# A Seminar on One Antibody and Its Target, SSC5D

The target is soluble scavenger receptor cysteine-rich domain-containing protein SSC5D, from Clupeocephala, and the binder is an antibody Fv with one heavy and one light variable domain.

Target sequence: GKEWCLFWTRIWTLNIRLVNGISTCSGRVEVFRDGQWGTVFDDGWDLTDAAVVCREMGCGDAIEAIGGAYFGQGAGQIFMGSVNCLGNETILSACESRRKGMYDHSKDAGVICDRK

Starting binder, heavy and light: VH: EVQLQQSGAELVKPGASVKLSCTASGFTYTNSYNHWVKQRPEQGLEWIGRIYPSSGKTRYDPKFQGKATITADTSSNSAYLQVSSLTSEDTAVYYCARDDGTSDAMDYWGQGTSVTVSS VL: DIQMTQTTSSLSASLGDRVTISCRASQDIYNVLNWYQQKPDGTVKLLIYYADELQSGVPSRFSGSGSGTDYSLTISNLEQEDVATYFCQQGDYPPYTFGGGTKLEIK

Predicted structure:
Amino acid sequence: GKEWCLFWTRIWTLNIRLVNGISTCSGRVEVFRDGQWGTVFDDGWDLTDAAVVCREMGCGDAIEAIGGAYFGQGAGQIFMGSVNCLGNETILSACESRRKGMYDHSKDAGVICDRK
Amino acid sequence: EVQLQQSGAELVKPGASVKLSCTASGFTYTNSYNHWVKQRPEQGLEWIGRIYPSSGKTRYDPKFQGKATITADTSSNSAYLQVSSLTSEDTAVYYCARDDGTSDAMDYWGQGTSVTVSS
Amino acid sequence: DIQMTQTTSSLSASLGDRVTISCRASQDIYNVLNWYQQKPDGTVKLLIYYADELQSGVPSRFSGSGSGTDYSLTISNLEQEDVATYFCQQGDYPPYTFGGGTKLEIK
């Protein structure tokens, strides 16, 4: 019914993913925006930000907010830089951030979650 | 119009602390960064750090970690720089500046506050 | 830290001249290069951001160019009010470092 459709809509509108990790609960953070996947810049990237990601992914608490493209360089636009999560956001895209223009992917941000 | 009004000049003794203020008008600190920049005559401009007042989240140049503390009070639309354990090297003009989040630049600057540390 | 270098510390020019101020970064800063003007009274204004974008309210005789590690600010048709010190600054990665400044005087 409609409730099942809403459930499906919420599931597959998940607009983040973790790439190149050792599990589905670690990796480079990528954000889907403007019809494409892009990355997050590690300037100011901290455990508060990582906790929002890990929670959004259903991956428990954050163990580490990691940068320097530890999980490899991504491609495309850097959709979120200077990320300023308060910690209570349900999704990463609700956190304040700035969009970066031209792109140094050697600074792509990642997370390690505790794998609930 | 966007303006940043800084507090007046300070004459302080070595070892003390000073707290400088920066009050915004023409905008509110809801989606903007407040930056602090130090200028000594022969040293040029040095970025000290920034705060995002809505969250209180800060970032500092490591050289100023532990020396400088940036805070904000959104109810008074103000940001503050505290410089501790003052030495002659802290004698400088300190600027606050706005970064409105749409560029990676400081688009409006305060008039500067002169701090003199004398023994 | 990304080092920003302005090799010319001072420069004299005549009214109406075209002057160019150079700035070099120690690594690629991906065009996140800003120019600021500091007047003799200490007033600081943003002129250019993202290497070549003119800030609102800044006269069109100011322009910026460059990419990678090499950037420049050009002032065409120099006016008396342009007497100032000009600083480049990278906004790519903190700490957001400044060049040493170039002082411009009218002779």

Every structure and every verdict on binding that follows was computed; none was measured. Residues are numbered sequentially along each chain.

## 1. Heavy chain: threonine in place of Ser55

The first candidate carried one substitution, threonine in place of heavy Ser55, in the second heavy-chain loop, CDR-H2. In the starting design this serine made only slight contact with target residues Asn84 and Leu86. Threonine keeps the hydroxyl and adds a methyl group.

The threonine variant was predicted to lose affinity, so the starting design stood. The model did not settle on a reliable placement for the new side chain, so the contacts offer no explanation. An extra methyl group may simply have been hard to accommodate there.

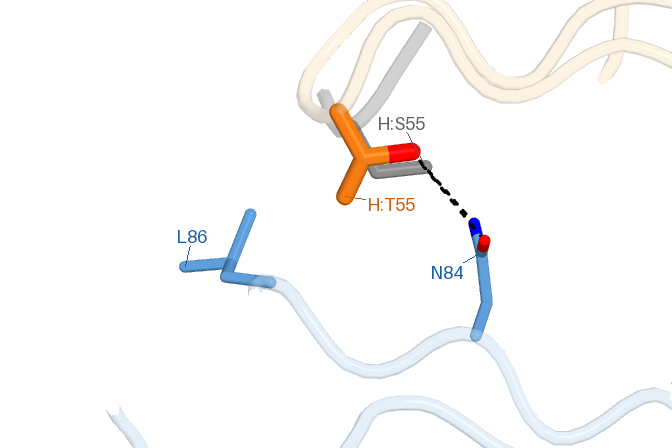
Close-up of threonine in place of heavy Ser55, with the old side chain in gray, the new one in orange, and target residues Asn84 and Leu86 in blue. These views use one predicted model apiece and draw its polar contacts as dashes; the text follows the consensus of the predictions, so the two can differ.

## 2. Light chain: arginine in place of Tyr30

Next came arginine in place of light Tyr30, in CDR-L1. The tyrosine lay against target residues Tyr103 and Asp104. Arginine would bring a positive charge close to that aspartate, but give up the aromatic ring.

For binding, the predicted outcome was a decline, and the starting design stayed in place. Arginine had no trustworthy modelled position, so no new contact can be credited or blamed. The likely cost was the ring, which had offered a broad surface to the target's tyrosine.

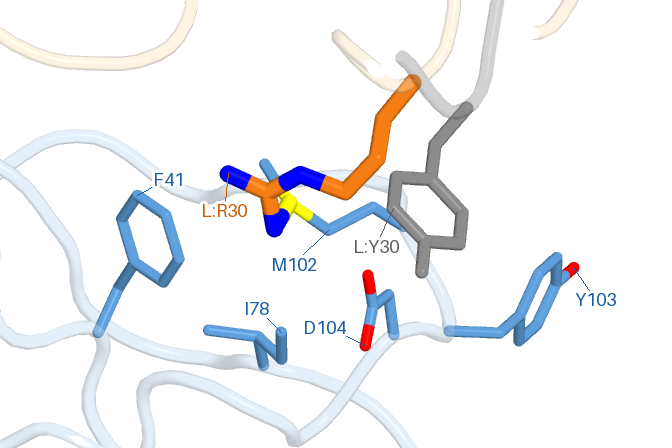
Close-up of arginine in place of light Tyr30, with target residues Phe41, Ile78, Met102, Tyr103 and Asp104.

## 3. Light chain: tyrosine in place of Asp92

The third candidate put tyrosine in place of light Asp92, in CDR-L3. The aspartate had only grazed target residues Phe41 and Lys100. The substitution exchanged a small negative charge for a large aromatic side chain with a hydroxyl.

This mutant was classified, by prediction, as strongly affinity-enhancing. It became the best design so far, and Tyr92 was carried forward.

In the model, the new tyrosine packed on Phe41 of the target. Some contacts disappeared elsewhere: heavy Tyr33 lost its hydrogen bond to the backbone of Ser82, heavy Tyr52 its packing on Glu96, and light Pro94 its packing on Asp43. The gain probably came from placing one aromatic ring against another, and it seems to have outweighed those losses.

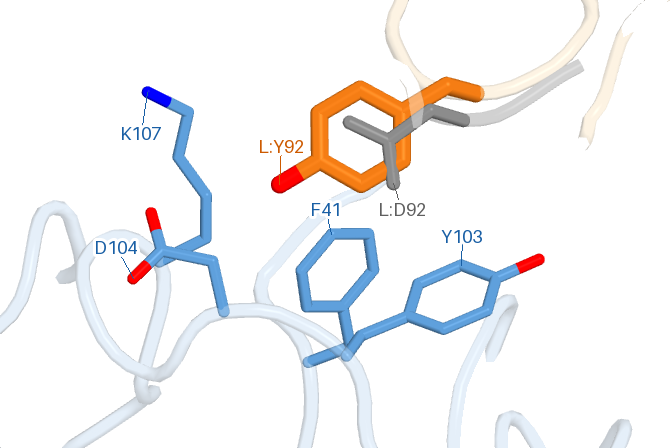
Close-up of tyrosine in place of light Asp92, with target residues Phe41, Tyr103, Asp104 and Lys107.

## 4. Light chain: tryptophan in place of Tyr92

The same position was then changed again, with tryptophan in place of the new light Tyr92. The tyrosine was packing on the target's Phe41. Tryptophan is also aromatic, but larger, and it has no hydroxyl.

The tryptophan variant was predicted to lose affinity, and Tyr92 was kept. Yet the model showed tryptophan still packed on Phe41, with an added hydrogen bond from its own backbone to Lys100. Counting contacts therefore does not explain the decline. One possibility is that the bulkier ring system fitted this spot less comfortably.

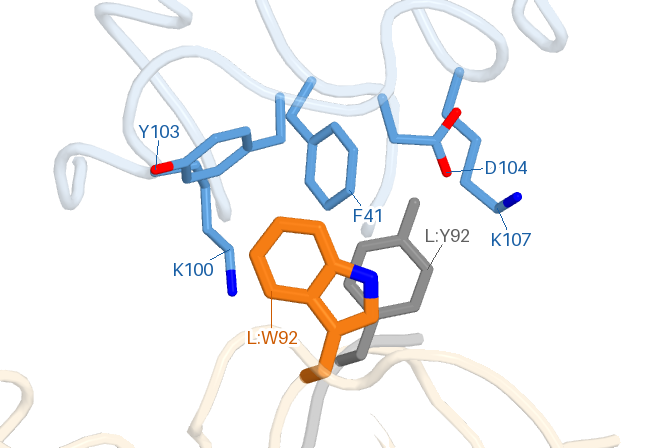
Close-up of tryptophan in place of light Tyr92, with target residues Phe41, Lys100, Tyr103, Asp104 and Lys107.

## 5. Light chain: serine in place of Tyr30

Light Tyr30 came up a second time, now with serine in its place. In the best design so far, this tyrosine packed on Asp104 of the target. Serine is polar but much smaller.

Once more the predicted outcome for binding was a decline, and Tyr30 remained. Serine rested against the target's Met102 instead. Elsewhere, heavy Tyr33 regained its hydrogen bond to the backbone of Ser82, and heavy Tyr52 both packed on Glu96 and hydrogen-bonded to it, while heavy Lys57 lost its hydrogen bond to the backbone of Gly44. Serine's small surface is the likeliest weakness, since neither replacement at this position supplied an aromatic ring.

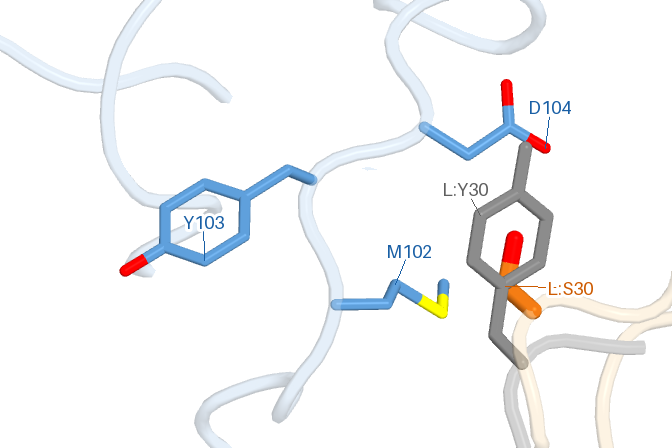
Close-up of serine in place of light Tyr30, with target residues Met102, Tyr103 and Asp104.

## 6. Heavy and light chains: asparagine in place of Tyr52, glutamate in place of Tyr96

This candidate had two substitutions. Asparagine took the place of heavy Tyr52, in CDR-H2, which was packing on the target's Asn84. Glutamate took the place of light Tyr96, in CDR-L3, which lightly touched the target's Asp43.

The double mutant was classed as affinity-reducing by the prediction, and neither substitution was kept. Asparagine still packed on Asn84, but the light-chain glutamate found no steady partner. Heavy Tyr33 gained packing on Ser82, and heavy Lys57 lost its hydrogen bond to the backbone of Gly44. A negative charge near Asp43 may have been unwelcome, but with both changes made together, the decline cannot be assigned to either.

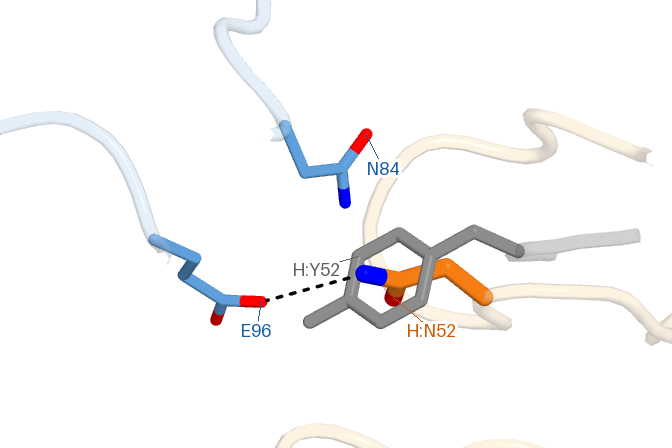
Close-up of asparagine in place of heavy Tyr52, with target residues Asn84 and Glu96.

## 7. Light chain: alanine in place of Tyr93

Attention moved to light Tyr93, in CDR-L3, replaced by alanine. This tyrosine packed on target residues Phe41, Asp42, Asp43 and Lys107, and hydrogen-bonded to Asp42. Alanine has neither the ring nor the hydroxyl.

The alanine variant was predicted to lose affinity, and by a large margin, so Tyr93 stayed. No dependable pose came with it. The plain inference is that alanine was too small and too nonpolar to replace what the tyrosine had been doing.

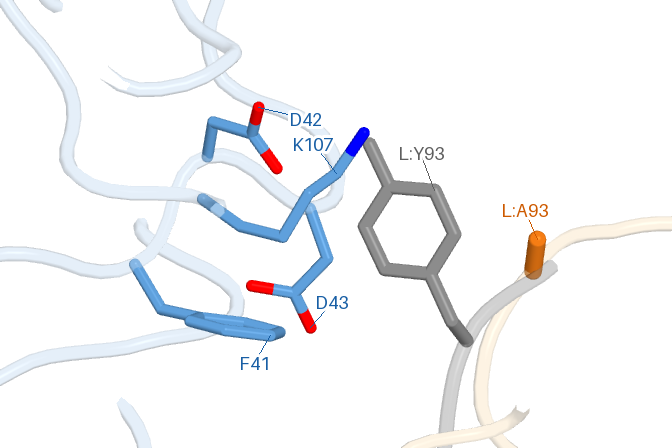
Close-up of alanine in place of light Tyr93, with target residues Phe41, Asp42, Asp43 and Lys107.

## 8. Heavy chain: glutamate in place of Thr102

Glutamate was next placed at heavy Thr102, in CDR-H3. The threonine had no steady contact with the target, so this substitution introduced a negative charge without displacing any clear interaction.

The predicted outcome for binding was an improvement. This became the best design so far, with heavy Glu102 joining light Tyr92.

Glutamate made no steady contact either. Heavy Tyr52 regained its packing on the target's Glu96, while heavy Asp104 lost its salt bridge with Arg98. These contacts do not account for the gain. A longer-range attraction to the positive charges of Arg98 and Lys100 is possible, but only a guess.

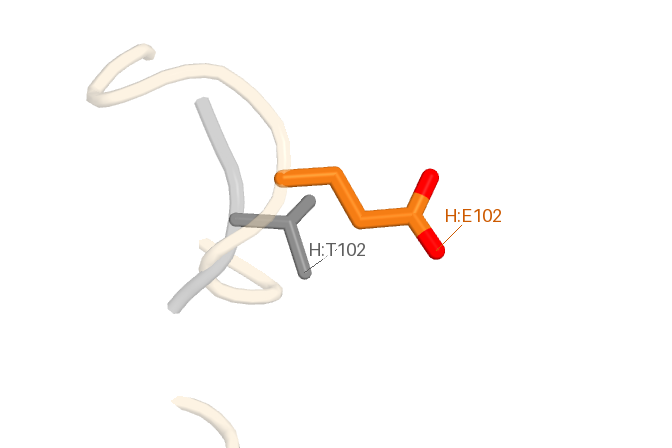
Close-up of glutamate in place of heavy Thr102, where no target residue is close enough to be drawn.

## 9. Light chain: glycine in place of Tyr93

Light Tyr93 was tested again, this time with glycine. The tyrosine still packed on Phe41, Asp42, Asp43 and Lys107 and still hydrogen-bonded to Asp42. Glycine removes the side chain altogether.

The classification, again a prediction, was strongly affinity-reducing. Tyr93 was retained. As with alanine, the model gave no reliable placement. Losing both the ring and its hydroxyl is the likely reason, and it fits both replacements.

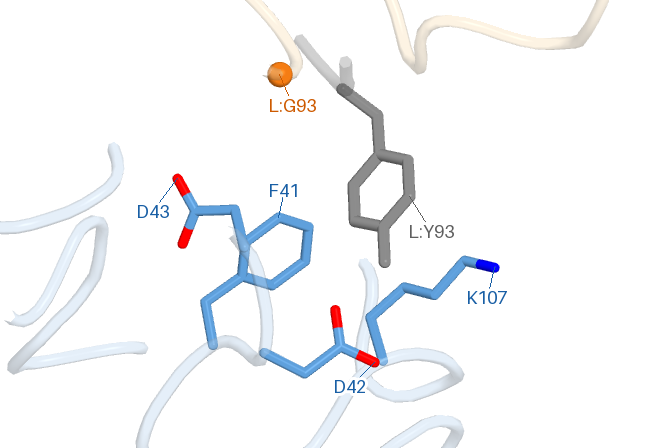
Close-up of glycine in place of light Tyr93, with target residues Phe41, Asp42, Asp43 and Lys107.

## 10. Heavy chain: arginine in place of Ser54, threonine in place of Ser55

Two neighbors in CDR-H2 changed together: arginine in place of heavy Ser54 and threonine in place of heavy Ser55. Ser54 had brushed the target's Leu86, and Ser55 had brushed Asn84 and Leu86. The threonine was the substitution from the first candidate, now in a different setting.

The paired variant was predicted to gain affinity. Both substitutions were carried forward, alongside heavy Glu102 and light Tyr92, in the new best design so far.

Arg54 packed on the target's Glu96 and formed a salt bridge with it, while Thr55 packed on Asn84 and Leu86. Heavy Tyr52 added a hydrogen bond to Glu96, and heavy Asp104 recovered its salt bridge with Arg98. The opposite charges of Arg54 and Glu96 offer a likely reason, but Arg54 was never tested alone, so the credit stays with the pair.

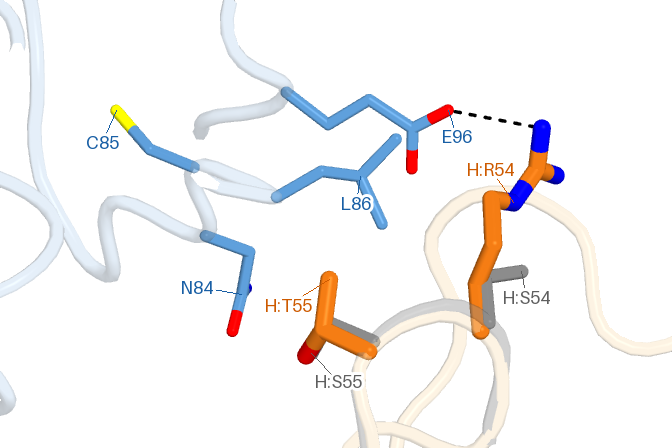
Close-up of arginine in place of heavy Ser54 and threonine in place of heavy Ser55, with target residues Asn84, Cys85, Leu86 and Glu96.

## 11. Light chain: phenylalanine in place of Tyr92, asparagine in place of Tyr93

Another neighboring pair followed, in CDR-L3: phenylalanine in place of light Tyr92 and asparagine in place of light Tyr93. By now Tyr92 packed on the target's Phe41 and Met102 and hydrogen-bonded to Asp104. Tyr93 kept its packing on Phe41, Asp42, Asp43 and Lys107, and its hydrogen bond to Asp42.

For binding, the predicted outcome was a steep decline, and both tyrosines stayed. Neither new residue had a dependable pose. Asparagine lacks the aromatic ring at position 93, where alanine and glycine had also done badly, so that change could be enough by itself. Whether phenylalanine contributed remains unknown.

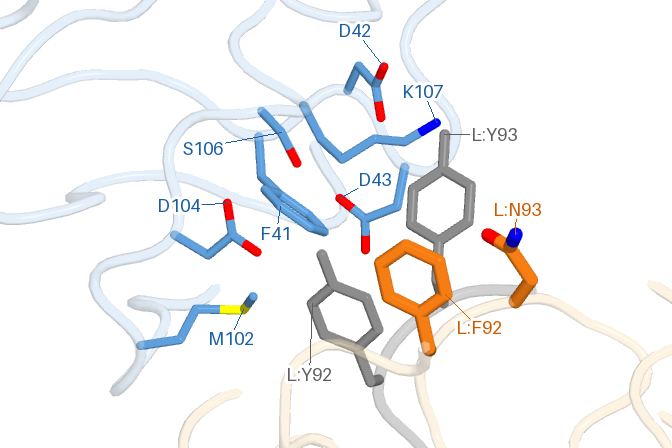
Close-up of phenylalanine in place of light Tyr92 and asparagine in place of light Tyr93, with target residues Phe41, Asp42, Asp43, Met102, Asp104, Ser106 and Lys107.

## 12. Heavy chain: threonine in place of Lys57

Threonine then replaced heavy Lys57, in CDR-H2. The lysine hydrogen-bonded to the backbone of the target's Gly44 and Val83, and formed salt bridges with Asp46 and Asp49.

The prediction classed this mutant as strongly affinity-reducing, and Lys57 was kept. Threonine had no reliable modelled contacts. Being short and uncharged, it could not have replaced the lysine's salt bridges to two aspartates, which is the probable reason for the fall.

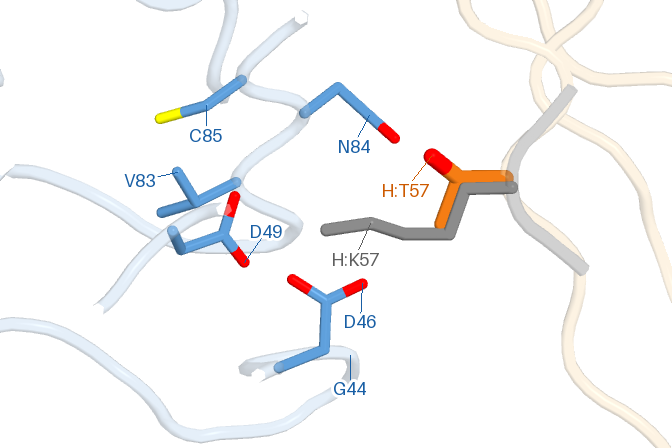
Close-up of threonine in place of heavy Lys57, the variant laid onto the earlier design's pose, with target residues Gly44, Asp46, Asp49, Val83, Asn84 and Cys85.

## 13. Heavy chain: aspartate in place of Tyr29

Aspartate was put in place of heavy Tyr29, in CDR-H1. The tyrosine had no steady contact with the target.

The aspartate variant was predicted to keep its affinity, about level with the best design so far, which was left unchanged. Aspartate made no steady contact either. A position this detached from the target would be expected to tolerate even a large change in chemistry.

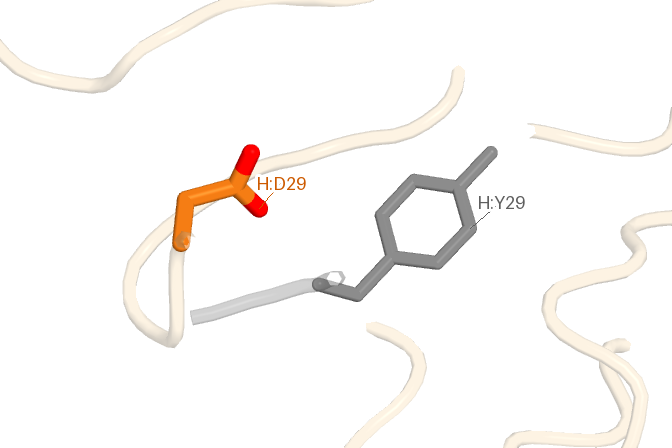
Close-up of aspartate in place of heavy Tyr29, the old binder laid onto the new pose, where no target residue is close enough to be drawn.

## 14. Heavy chain: aspartate in place of Tyr29, histidine in place of Tyr52

This candidate repeated aspartate in place of heavy Tyr29 and added histidine in place of heavy Tyr52. Tyr29 still touched nothing steadily, while Tyr52 packed on the target's Asn84 and Glu96 and hydrogen-bonded to Glu96.

The predicted outcome for binding was essentially no change, so neither substitution was adopted. Histidine kept the packing on Asn84 and the hydrogen bond to Glu96, but not the packing on Glu96. Heavy Asn31 now packed on Glu96 and hydrogen-bonded to the backbone of Ser97, and the backbone of heavy Ser103 hydrogen-bonded to Arg98. In exchange, Arg98 lost a hydrogen bond from the backbone of heavy Asp99 and its salt bridge with heavy Asp104. Histidine is also a polar aromatic residue, which may be why it served about as well.

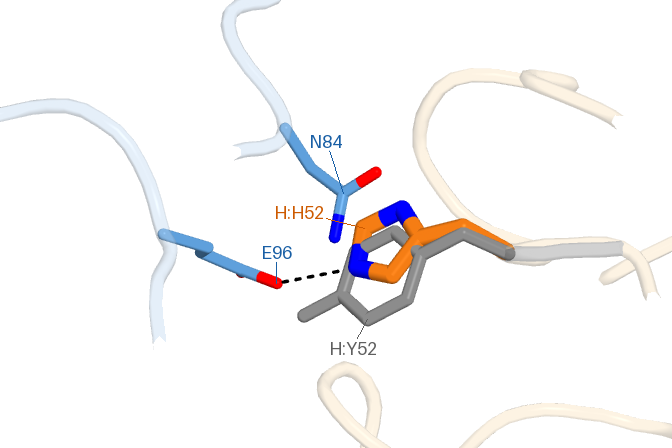
Close-up of histidine in place of heavy Tyr52, with target residues Asn84 and Glu96.

## The design that came out best

The overall best was the tenth candidate. It differed from the start by light Tyr92 and heavy Glu102, Arg54 and Thr55, and was predicted to bind far better than the starting design.

Final binder, heavy and light: VH: EVQLQQSGAELVKPGASVKLSCTASGFTYTNSYNHWVKQRPEQGLEWIGRIYPRTGKTRYDPKFQGKATITADTSSNSAYLQVSSLTSEDTAVYYCARDDGESDAMDYWGQGTSVTVSS VL: DIQMTQTTSSLSASLGDRVTISCRASQDIYNVLNWYQQKPDGTVKLLIYYADELQSGVPSRFSGSGSGTDYSLTISNLEQEDVATYFCQQGYYPPYTFGGGTKLEIK

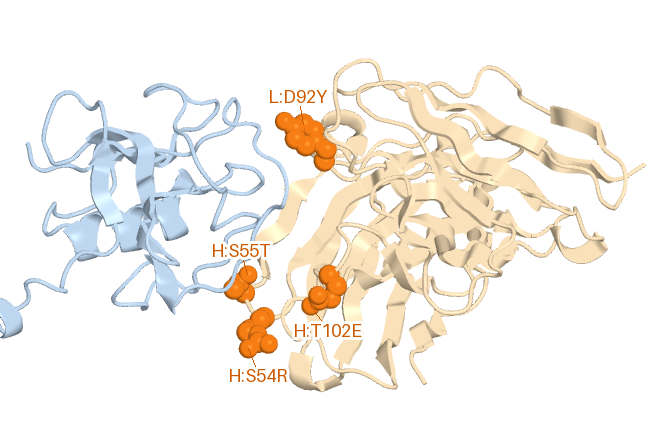
The whole final complex, with the target in pale blue, the binder in pale orange, and the side chains that differ from the start as orange spheres.

## What this target wants from a binder

The predictions favor a light chain that presents aromatic side chains. Position 93 calls for tyrosine, against Phe41, Asp42, Asp43 and Lys107; every replacement there came with a large predicted loss. At position 92, tyrosine was favored over both aspartate and tryptophan, while phenylalanine was never tested alone. Position 30 also favored tyrosine over arginine or serine.

On the heavy chain, position 57 wants a lysine for Asp46 and Asp49. Position 54 appears to suit an arginine facing Glu96, though it was tested only with Thr55, and Thr55 alone did not help the starting design. Position 52 seems to accept tyrosine or histidine; the evidence against asparagine is clouded by its partner substitution.

Around Arg98 and Lys100, the negative charges of heavy Asp99 and Asp104 look well matched, though neither was varied. Glu102 was favored without a contact to explain it. Heavy position 29 looks free to change.

What the predictions advise against is trimming light Tyr93 or Tyr30, removing the charge of heavy Lys57, or assuming that a bigger ring or an extra contact must bring tighter binding.